# An antibody against a polar face of a cubilin CUB domain

This site on a CUB domain of human cubilin posed a problem of polar chemistry. Its strands exposed serine, threonine and aspartate side chains, beside a loop bearing asparagines and an arginine. An antibody Fv covering such a surface has to make up for the water it displaces.

Target sequence: CGGIQIGDSGVITSPNYPNAYDSLTHCSSLLEAPQGHTITLTFSDFDIEPHTTCAWDSVTVRNGGSPESPIIGQYCGNSNPRTIQSGSNQLVVTFNSDHSLQGGGFYATWNTQ

Starting Fv: VH: QVQLQESGPGLVKPSETLSLTCTVSGFSVSEYNHHWVRQAPGKGLEWLGVIWGDGDTLYNTPFTSRLTISVDTSKNQFSLKLSSVTAADTAVYYCARGRGGSLDHWGQGTLVTVSS VL: EIVLTQSPDFQSVTPKEKVTITCRASQSIILNLHWYQQKPDQSPKLLIKHASILESGIPSRFSGSGSGTDFTLTINSLEAEDAATYYCQQNLGDLLTFGQGTKLEIK

Co-folded model of the target and the binder:
Amino acid sequence: CGGIQIGDSGVITSPNYPNAYDSLTHCSSLLEAPQGHTITLTFSDFDIEPHTTCAWDSVTVRNGGSPESPIIGQYCGNSNPRTIQSGSNQLVVTFNSDHSLQGGGFYATWNTQ
Amino acid sequence: QVQLQESGPGLVKPSETLSLTCTVSGFSVSEYNHHWVRQAPGKGLEWLGVIWGDGDTLYNTPFTSRLTISVDTSKNQFSLKLSSVTAADTAVYYCARGRGGSLDHWGQGTLVTVSS
Amino acid sequence: EIVLTQSPDFQSVTPKEKVTITCRASQSIILNLHWYQQKPDQSPKLLIKHASILESGIPSRFSGSGSGTDFTLTINSLEAEDAATYYCQQNLGDLLTFGQGTKLEIK
Repeated sequence: CGGIQIGDSGVITSPNYPNAYDSLTHCSSLLEAPQGHTITLTFSDFDIEPHTTCAWDSVTVRNGGSPESPIIGQYCGNSNPRTIQSGSNQLVVTFNSDHSLQGGGFYATWNTQ
Repeated sequence: QVQLQESGPGLVKPSETLSLTCTVSGFSVSEYNHHWVRQAPGKGLEWLGVIWGDGDTLYNTPFTSRLTISVDTSKNQFSLKLSSVTAADTAVYYCARGRGGSLDHWGQGTLVTVSS
Repeated sequence: EIVLTQSPDFQSVTPKEKVTITCRASQSIILNLHWYQQKPDQSPKLLIKHASILESGIPSRFSGSGSGTDFTLTINSLEAEDAATYYCQQNLGDLLTFGQGTKLEIK
């Protein structure tokens, strides 16, 4: 988790995956496809501390390359989000955990369209 | 202890609707996504579809017109209905719990025979 | 539809031998490949997720490798209880497909 991935495809995970993620963690991954392409993001594992508004632990996906880019969605719990399509050649995936219970994390792959 | 158990009639007449229920225990049905998979006698595994914790569904392409998957949170169950069945629908039907894209817990399976 | 083709369909094996089963995808699935074991008259059991990550409780003699379109399940030093049918499964784009299966029998 964290850093910049440029290309046609890749993998992002929570820290320590497949082990449980740590408390008080924040990391962002920037995904960048070639200009004119969009990104497909598929979650293949998802186990994030549940909360009705995802206020504790969360995965946030944004359409664009900055922390101010429009949010596509914010997710937690054990039921992974459906595959996400970007509206641009960039996605930012941000993971946050609070000081309490931890889950098994997430595993996601991305590819271009 | 995580468990899934299929239930329903083992014999269904052609052109009728196959209806199965999966009862889950050890977790709430709304916490995970849930899948139906079938296996015709002597054949491989065939994925039918998934229901997410929020009730959204996705079905394998051949089944989009005949398949309905639903959830009943009050009973901790999810269900399958497959309409207009033929002998080709004879199979062992499994319910399974999804963890992302893999199926980490499976029911024991129930044989459904389509015969007149 | 993403088609997974396993090889071989059948293999007769001797205990303690190394066994290799392959799974080939019709297009790149990156690392979205999972392996299952199904013993006779039992439901499938998850062995390996994301091509190479061993599921909790699975013996270390099982391993997986590969990416993109070509994937391998390896059983180092086969044991008698490993007689089963093995399936690969992919999940790219939330649509799942299984390979046709590989049956291992003990000599």

All structures and outcomes here were predicted by a model rather than measured, and real binding may differ. Antibody residues carry HC or LC for the heavy or light chain, and unlabelled residues belong to cubilin. Numbering is sequential along each chain.

## The acidic strand and its surroundings

Round 1 tried HC R99Y/LC N32V. HC Arg99 had formed salt bridges with Asp45 and Asp47, and LC Asn32 hydrogen bonds with Ser44 and Thr109. The variant was predicted to bind far more weakly than the starting design. The tyrosine bonded to Asp47, the valine rested against Ser44, and the pose shifted. Losing charge pairing and polar partners together probably hurt.

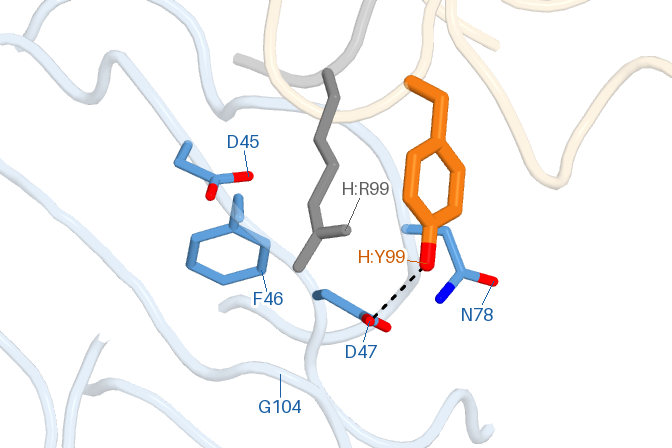
HC R99Y near Asp45, Asp47 and Asn78, with the old side chain gray, the new one orange and target residues blue. Dashes in these pictures mark polar contacts in a single prediction; the text goes by what most predictions agree on, which may be fewer bonds.

In round 2, LC N91T/G93T replaced an asparagine hydrogen-bonded to Ser44 and a glycine whose backbone bonded to Thr42. Predicted binding hardly moved, and the starting design remained the incumbent. Both threonines only grazed the target, but new bonds elsewhere, including one between the backbones of HC Arg99 and Phe46, may have compensated.

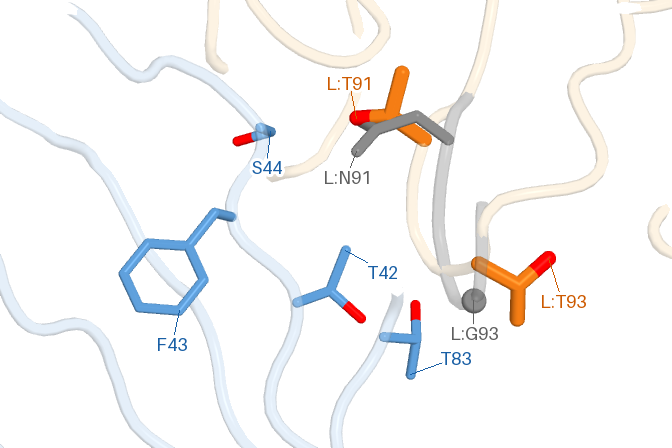
LC N91T/G93T with Thr42, Phe43, Ser44 and Thr83.

Round 3 brought HC N33L/G100V. The asparagine had bonded to Asn80, while the glycine lay lightly along Phe43 to Phe46. This pair underperformed badly in silico. The leucine met Ser79 and Asn80 without hydrogen bonding, and the valine contacted Asp45 and made a backbone bond to Ser44. HC Arg99 lost its close packing with both aspartates, suggesting crowding.

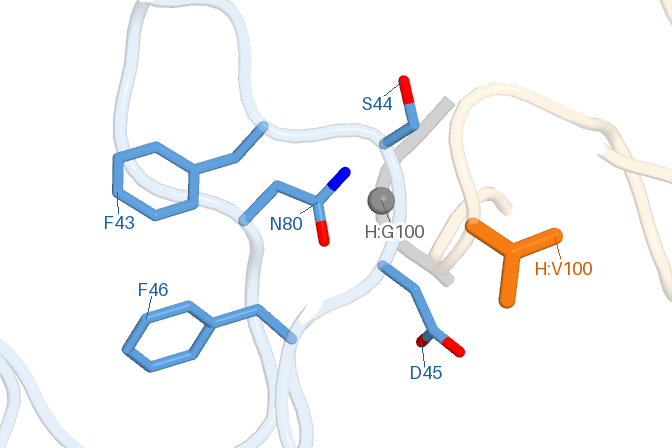
HC G100V beside Phe43 to Phe46 and Asn80.

LC L31V/L92E, in round 4, altered two loosely engaged leucines, the first near Val11 and Tyr107, the second near Thr42, Thr109 and Asn111. Weaker binding was predicted. Although the valine leaned on Tyr107 and the glutamate bonded to Asn111, LC Gly93 lost its bond to Thr42. Perhaps the new contacts did not repay the cost of partly desolvating a carboxylate.

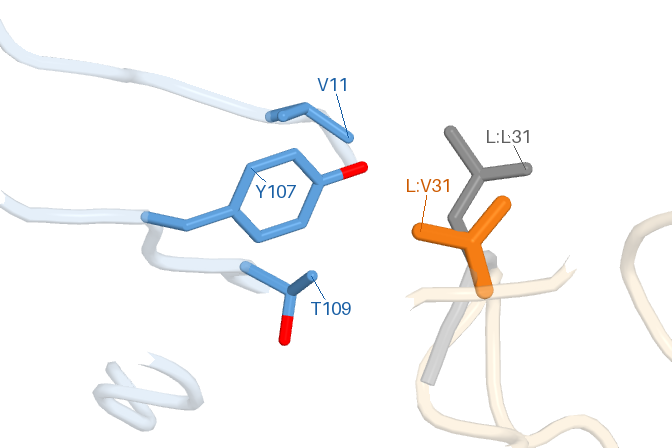
LC L31V with Val11, Tyr107 and Thr109.

Round 5 made a single change, HC S102K, at a serine that only brushed Ser44. It outperformed the incumbent in silico and was carried forward. The lysine bonded to the Ser44 backbone and formed a salt bridge with Asp45, while LC Lys49 lost its own. The heavy-chain loop apparently offered a better placement for that positive charge.

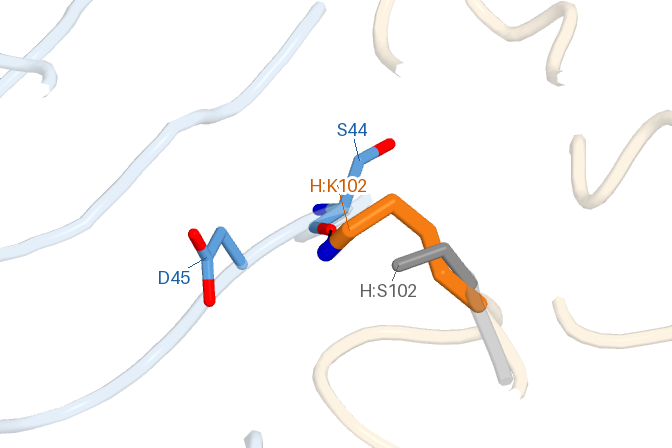
HC S102K with Ser44 and Asp45.

## The Ser79 loop and the central contacts

Round 6 combined HC G53D/LC N91G, where the glycine backbone had bonded to Ser79 and the asparagine to Ser44. The prediction was essentially level, so the incumbent stayed. The aspartate bonded to Ser79 and lay against it, while LC Gly91 gave up the Ser44 bond. Gains and losses may have cancelled.

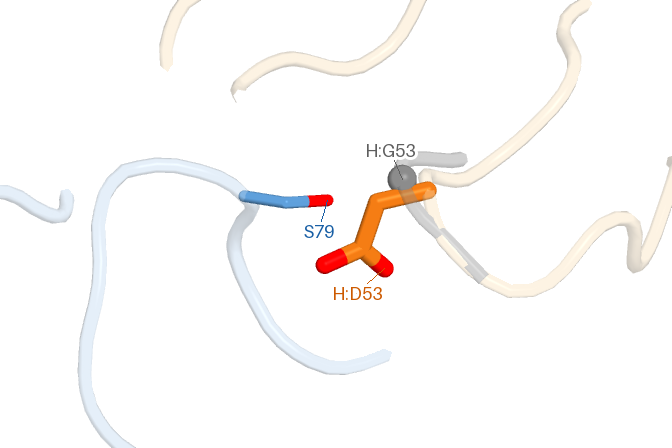
HC G53D beside Ser79.

In round 7, HC R99K/LC G93N exchanged the arginine bridging Asp45 and Asp47 and the glycine bonded to Thr42. This design was predicted to bind slightly more tightly and became the incumbent. The lysine kept both salt bridges, and the asparagine kept the backbone bond. Such similar contacts did not explain the small gain.

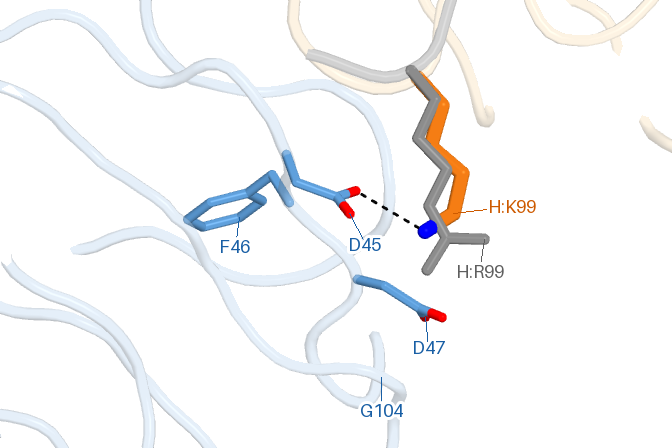
HC R99K with Asp45, Phe46 and Asp47.

Round 8 tested HC N33S/LC I53W. By then HC Asn33 bonded to both Ser79 and Asn80, and LC Ile53 sat against Pro18. The pair underperformed in silico. Tryptophan found no partner beyond Pro18, and serine scarcely reached its loop, making the lost hydrogen bonds a plausible cause.

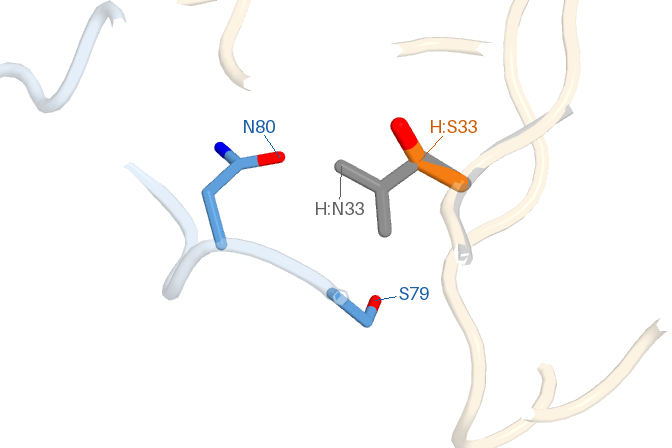
HC N33S with Ser79 and Asn80.

Round 9 introduced LC L31E alone, at the leucine skimming Val11 and Tyr107. Computed binding was about the same, and the change was not kept. The glutamate bonded to Tyr107, while HC Gly53 lost its bond to Ser79. This peripheral position seemed to tolerate a charge without profiting from it.

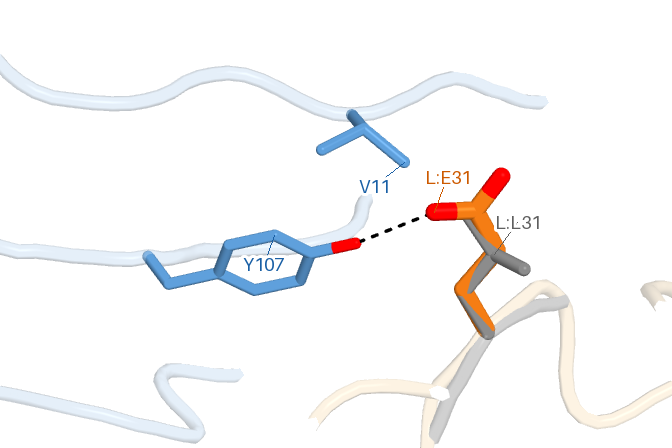
LC L31E with Val11 and Tyr107.

For round 10, the changes were HC E31T/LC D94L. HC Glu31 had shared a backbone bond with Ser79; LC Asp94 had lain against Arg82 and bonded to both the backbone and side chain of Thr83. Binding was predicted to be much weaker. The pose shifted, the leucine ended up against Ser44, the threonine made little contact, and HC Asn33 lost its hold on the loop. LC Asp94 may have been a polar anchor, though it was never changed alone.

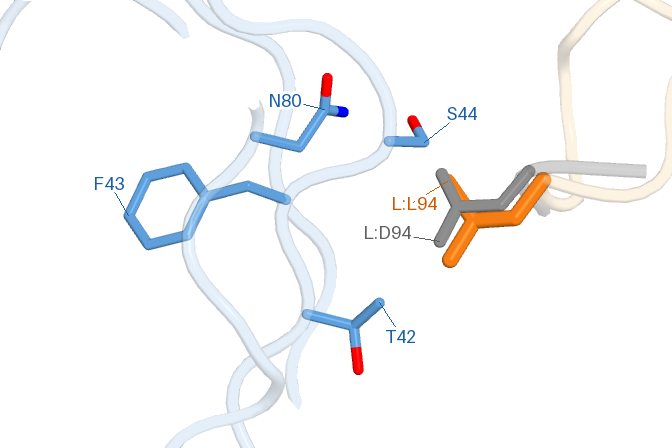
LC D94L near Thr42, Phe43, Ser44 and Asn80, with the old binder laid onto the new pose.

## The heavy-chain loops between Ser44 and Asn80

Round 11 applied HC N33D/G101A to the asparagine bonded to Ser79 and Asn80 and a glycine in faint contact with Phe43 and Ser44. Tighter binding was predicted, and both changes joined the incumbent. The aspartate bonded to Ser79 and the Asn80 backbone, while the alanine nestled against Ser44 and restored a backbone bond there. Either could have helped, apparently outweighing the loss of the salt bridge from HC Lys99 to Asp47.

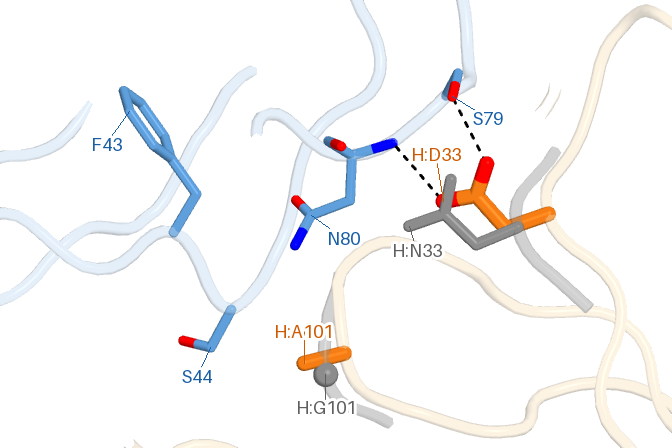
HC N33D/G101A with Phe43, Ser44, Ser79 and Asn80.

Round 12 paired HC W52Y/G100L. The tryptophan had bonded to the Asn80 backbone and rested on Arg82, and the glycine had only skirted Ser44 to Phe46 and Asn80. In silico, the variant underperformed by a wide margin. Tyrosine retained only the Arg82 contact, leucine pressed along Phe43 to Phe46, and HC Asp33 traded Ser79 for a new bond to Asn80.

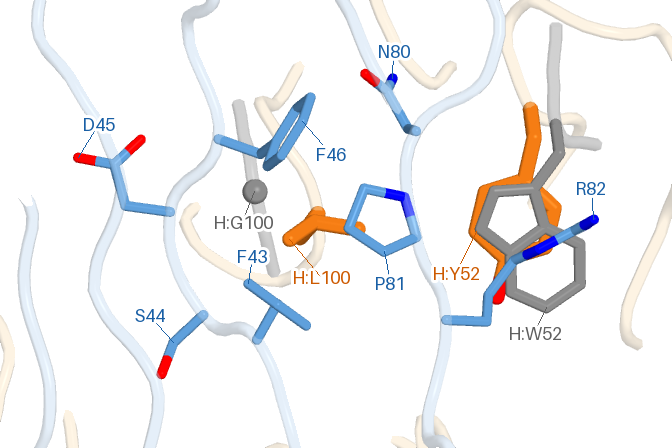
HC W52Y/G100L with Phe43 to Phe46 and Asn80 to Arg82.

Round 13 took HC W52Y alone, again removing the indole beside Asn80 and Arg82. It roughly matched the incumbent in silico and was not adopted. Tyrosine kept the Arg82 contact without the backbone bond, and HC Lys99 regained its bridge to Asp47. That implicated HC Leu100 in the previous loss. Together with round 3, it suggested too little room there for a bulky side chain.

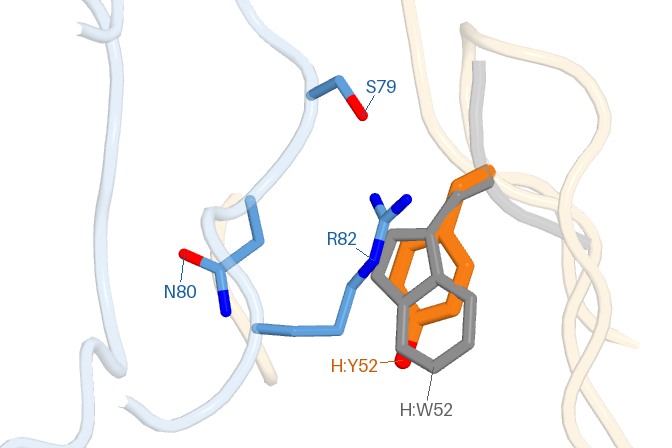
HC W52Y with Ser79, Asn80 and Arg82.

## Across the interface, from Arg82 to Tyr17

Round 14 examined HC D33S/LC H34N, replacing the aspartate that held Ser79 and Asn80 and a histidine marginally touching Ser44. The design was predicted to bind more weakly. Serine again hardly reached the loop, the asparagine made no stable contact, and salt bridges from HC Asp54 to Arg82 and HC Lys99 to Asp45 disappeared. As in round 8, serine was probably too short.

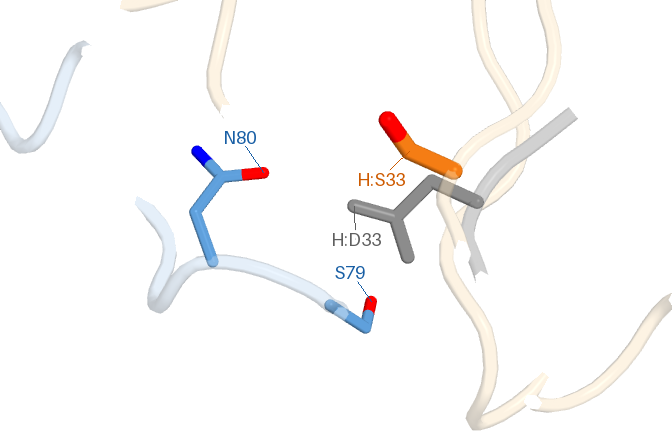
HC D33S with Ser79 and Asn80.

In round 15 came HC D54Y/LC H50V. The aspartate had paired with Arg82, while the histidine had bonded to Tyr17 and Ser44 and contacted Tyr107. This combination underperformed the incumbent in silico. The tyrosine lay against Ser79 and Arg82 and bonded to the Asn80 and Arg82 backbones, but the valine retained only Tyr107. The missing salt bridge, the histidine's lost contacts, or both could have been responsible.

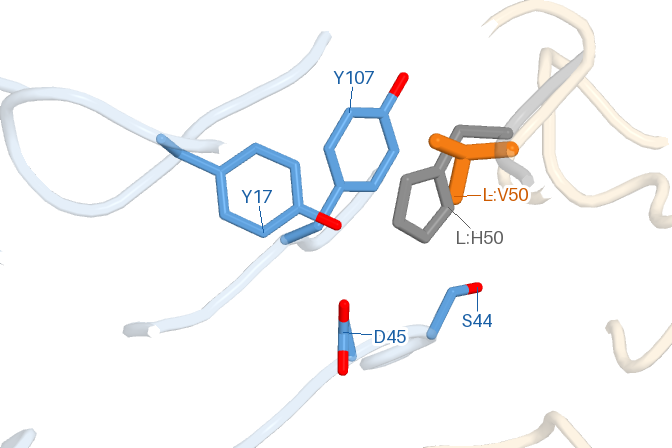
LC H50V with Tyr17, Ser44, Asp45 and Tyr107.

## The whole interface

The best design was that of round 11, carrying HC N33D/R99K/G101A/S102K and LC G93N. It was predicted to bind far more tightly than the start, with a confidently modelled interface.

Final Fv: VH: QVQLQESGPGLVKPSETLSLTCTVSGFSVSEYDHHWVRQAPGKGLEWLGVIWGDGDTLYNTPFTSRLTISVDTSKNQFSLKLSSVTAADTAVYYCARGKGAKLDHWGQGTLVTVSS VL: EIVLTQSPDFQSVTPKEKVTITCRASQSIILNLHWYQQKPDQSPKLLIKHASILESGIPSRFSGSGSGTDFTLTINSLEAEDAATYYCQQNLNDLLTFGQGTKLEIK

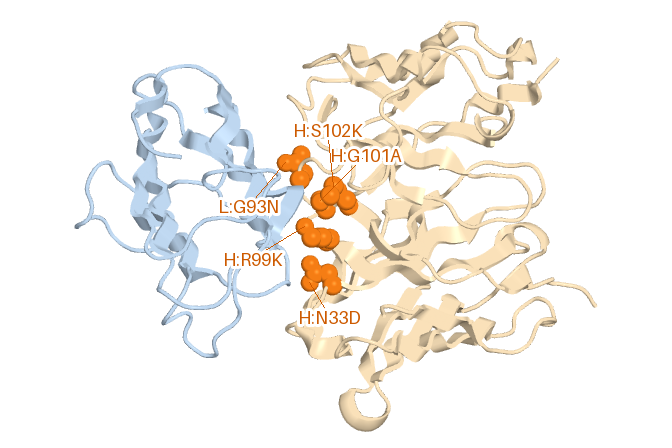
The final complex, with the target pale blue, the binder pale orange and side chains that differ from the start as orange spheres.

The predictions favored positive side chains at HC 99 and 102, facing the acidic strand around Asp45. Between them they favored small residues, glycine at HC 100 and alanine at HC 101, which probably let the backbone approach Ser44. For the Ser79 loop, they preferred aspartate or asparagine at HC 33, and accepted either tryptophan or tyrosine at HC 52. The best design also retained HC Asp54 and HC Asp56 against Arg82, LC Asp94 at Thr83, LC Asn32 at Thr109, and LC His50 among Tyr17, Ser44 and Tyr107.

Although most evidence came from paired changes, the predictions argued against bulk at HC 100, serine or leucine at HC 33, loss of charge at HC 99, and hydrophobic replacements for the light chain's polar anchors.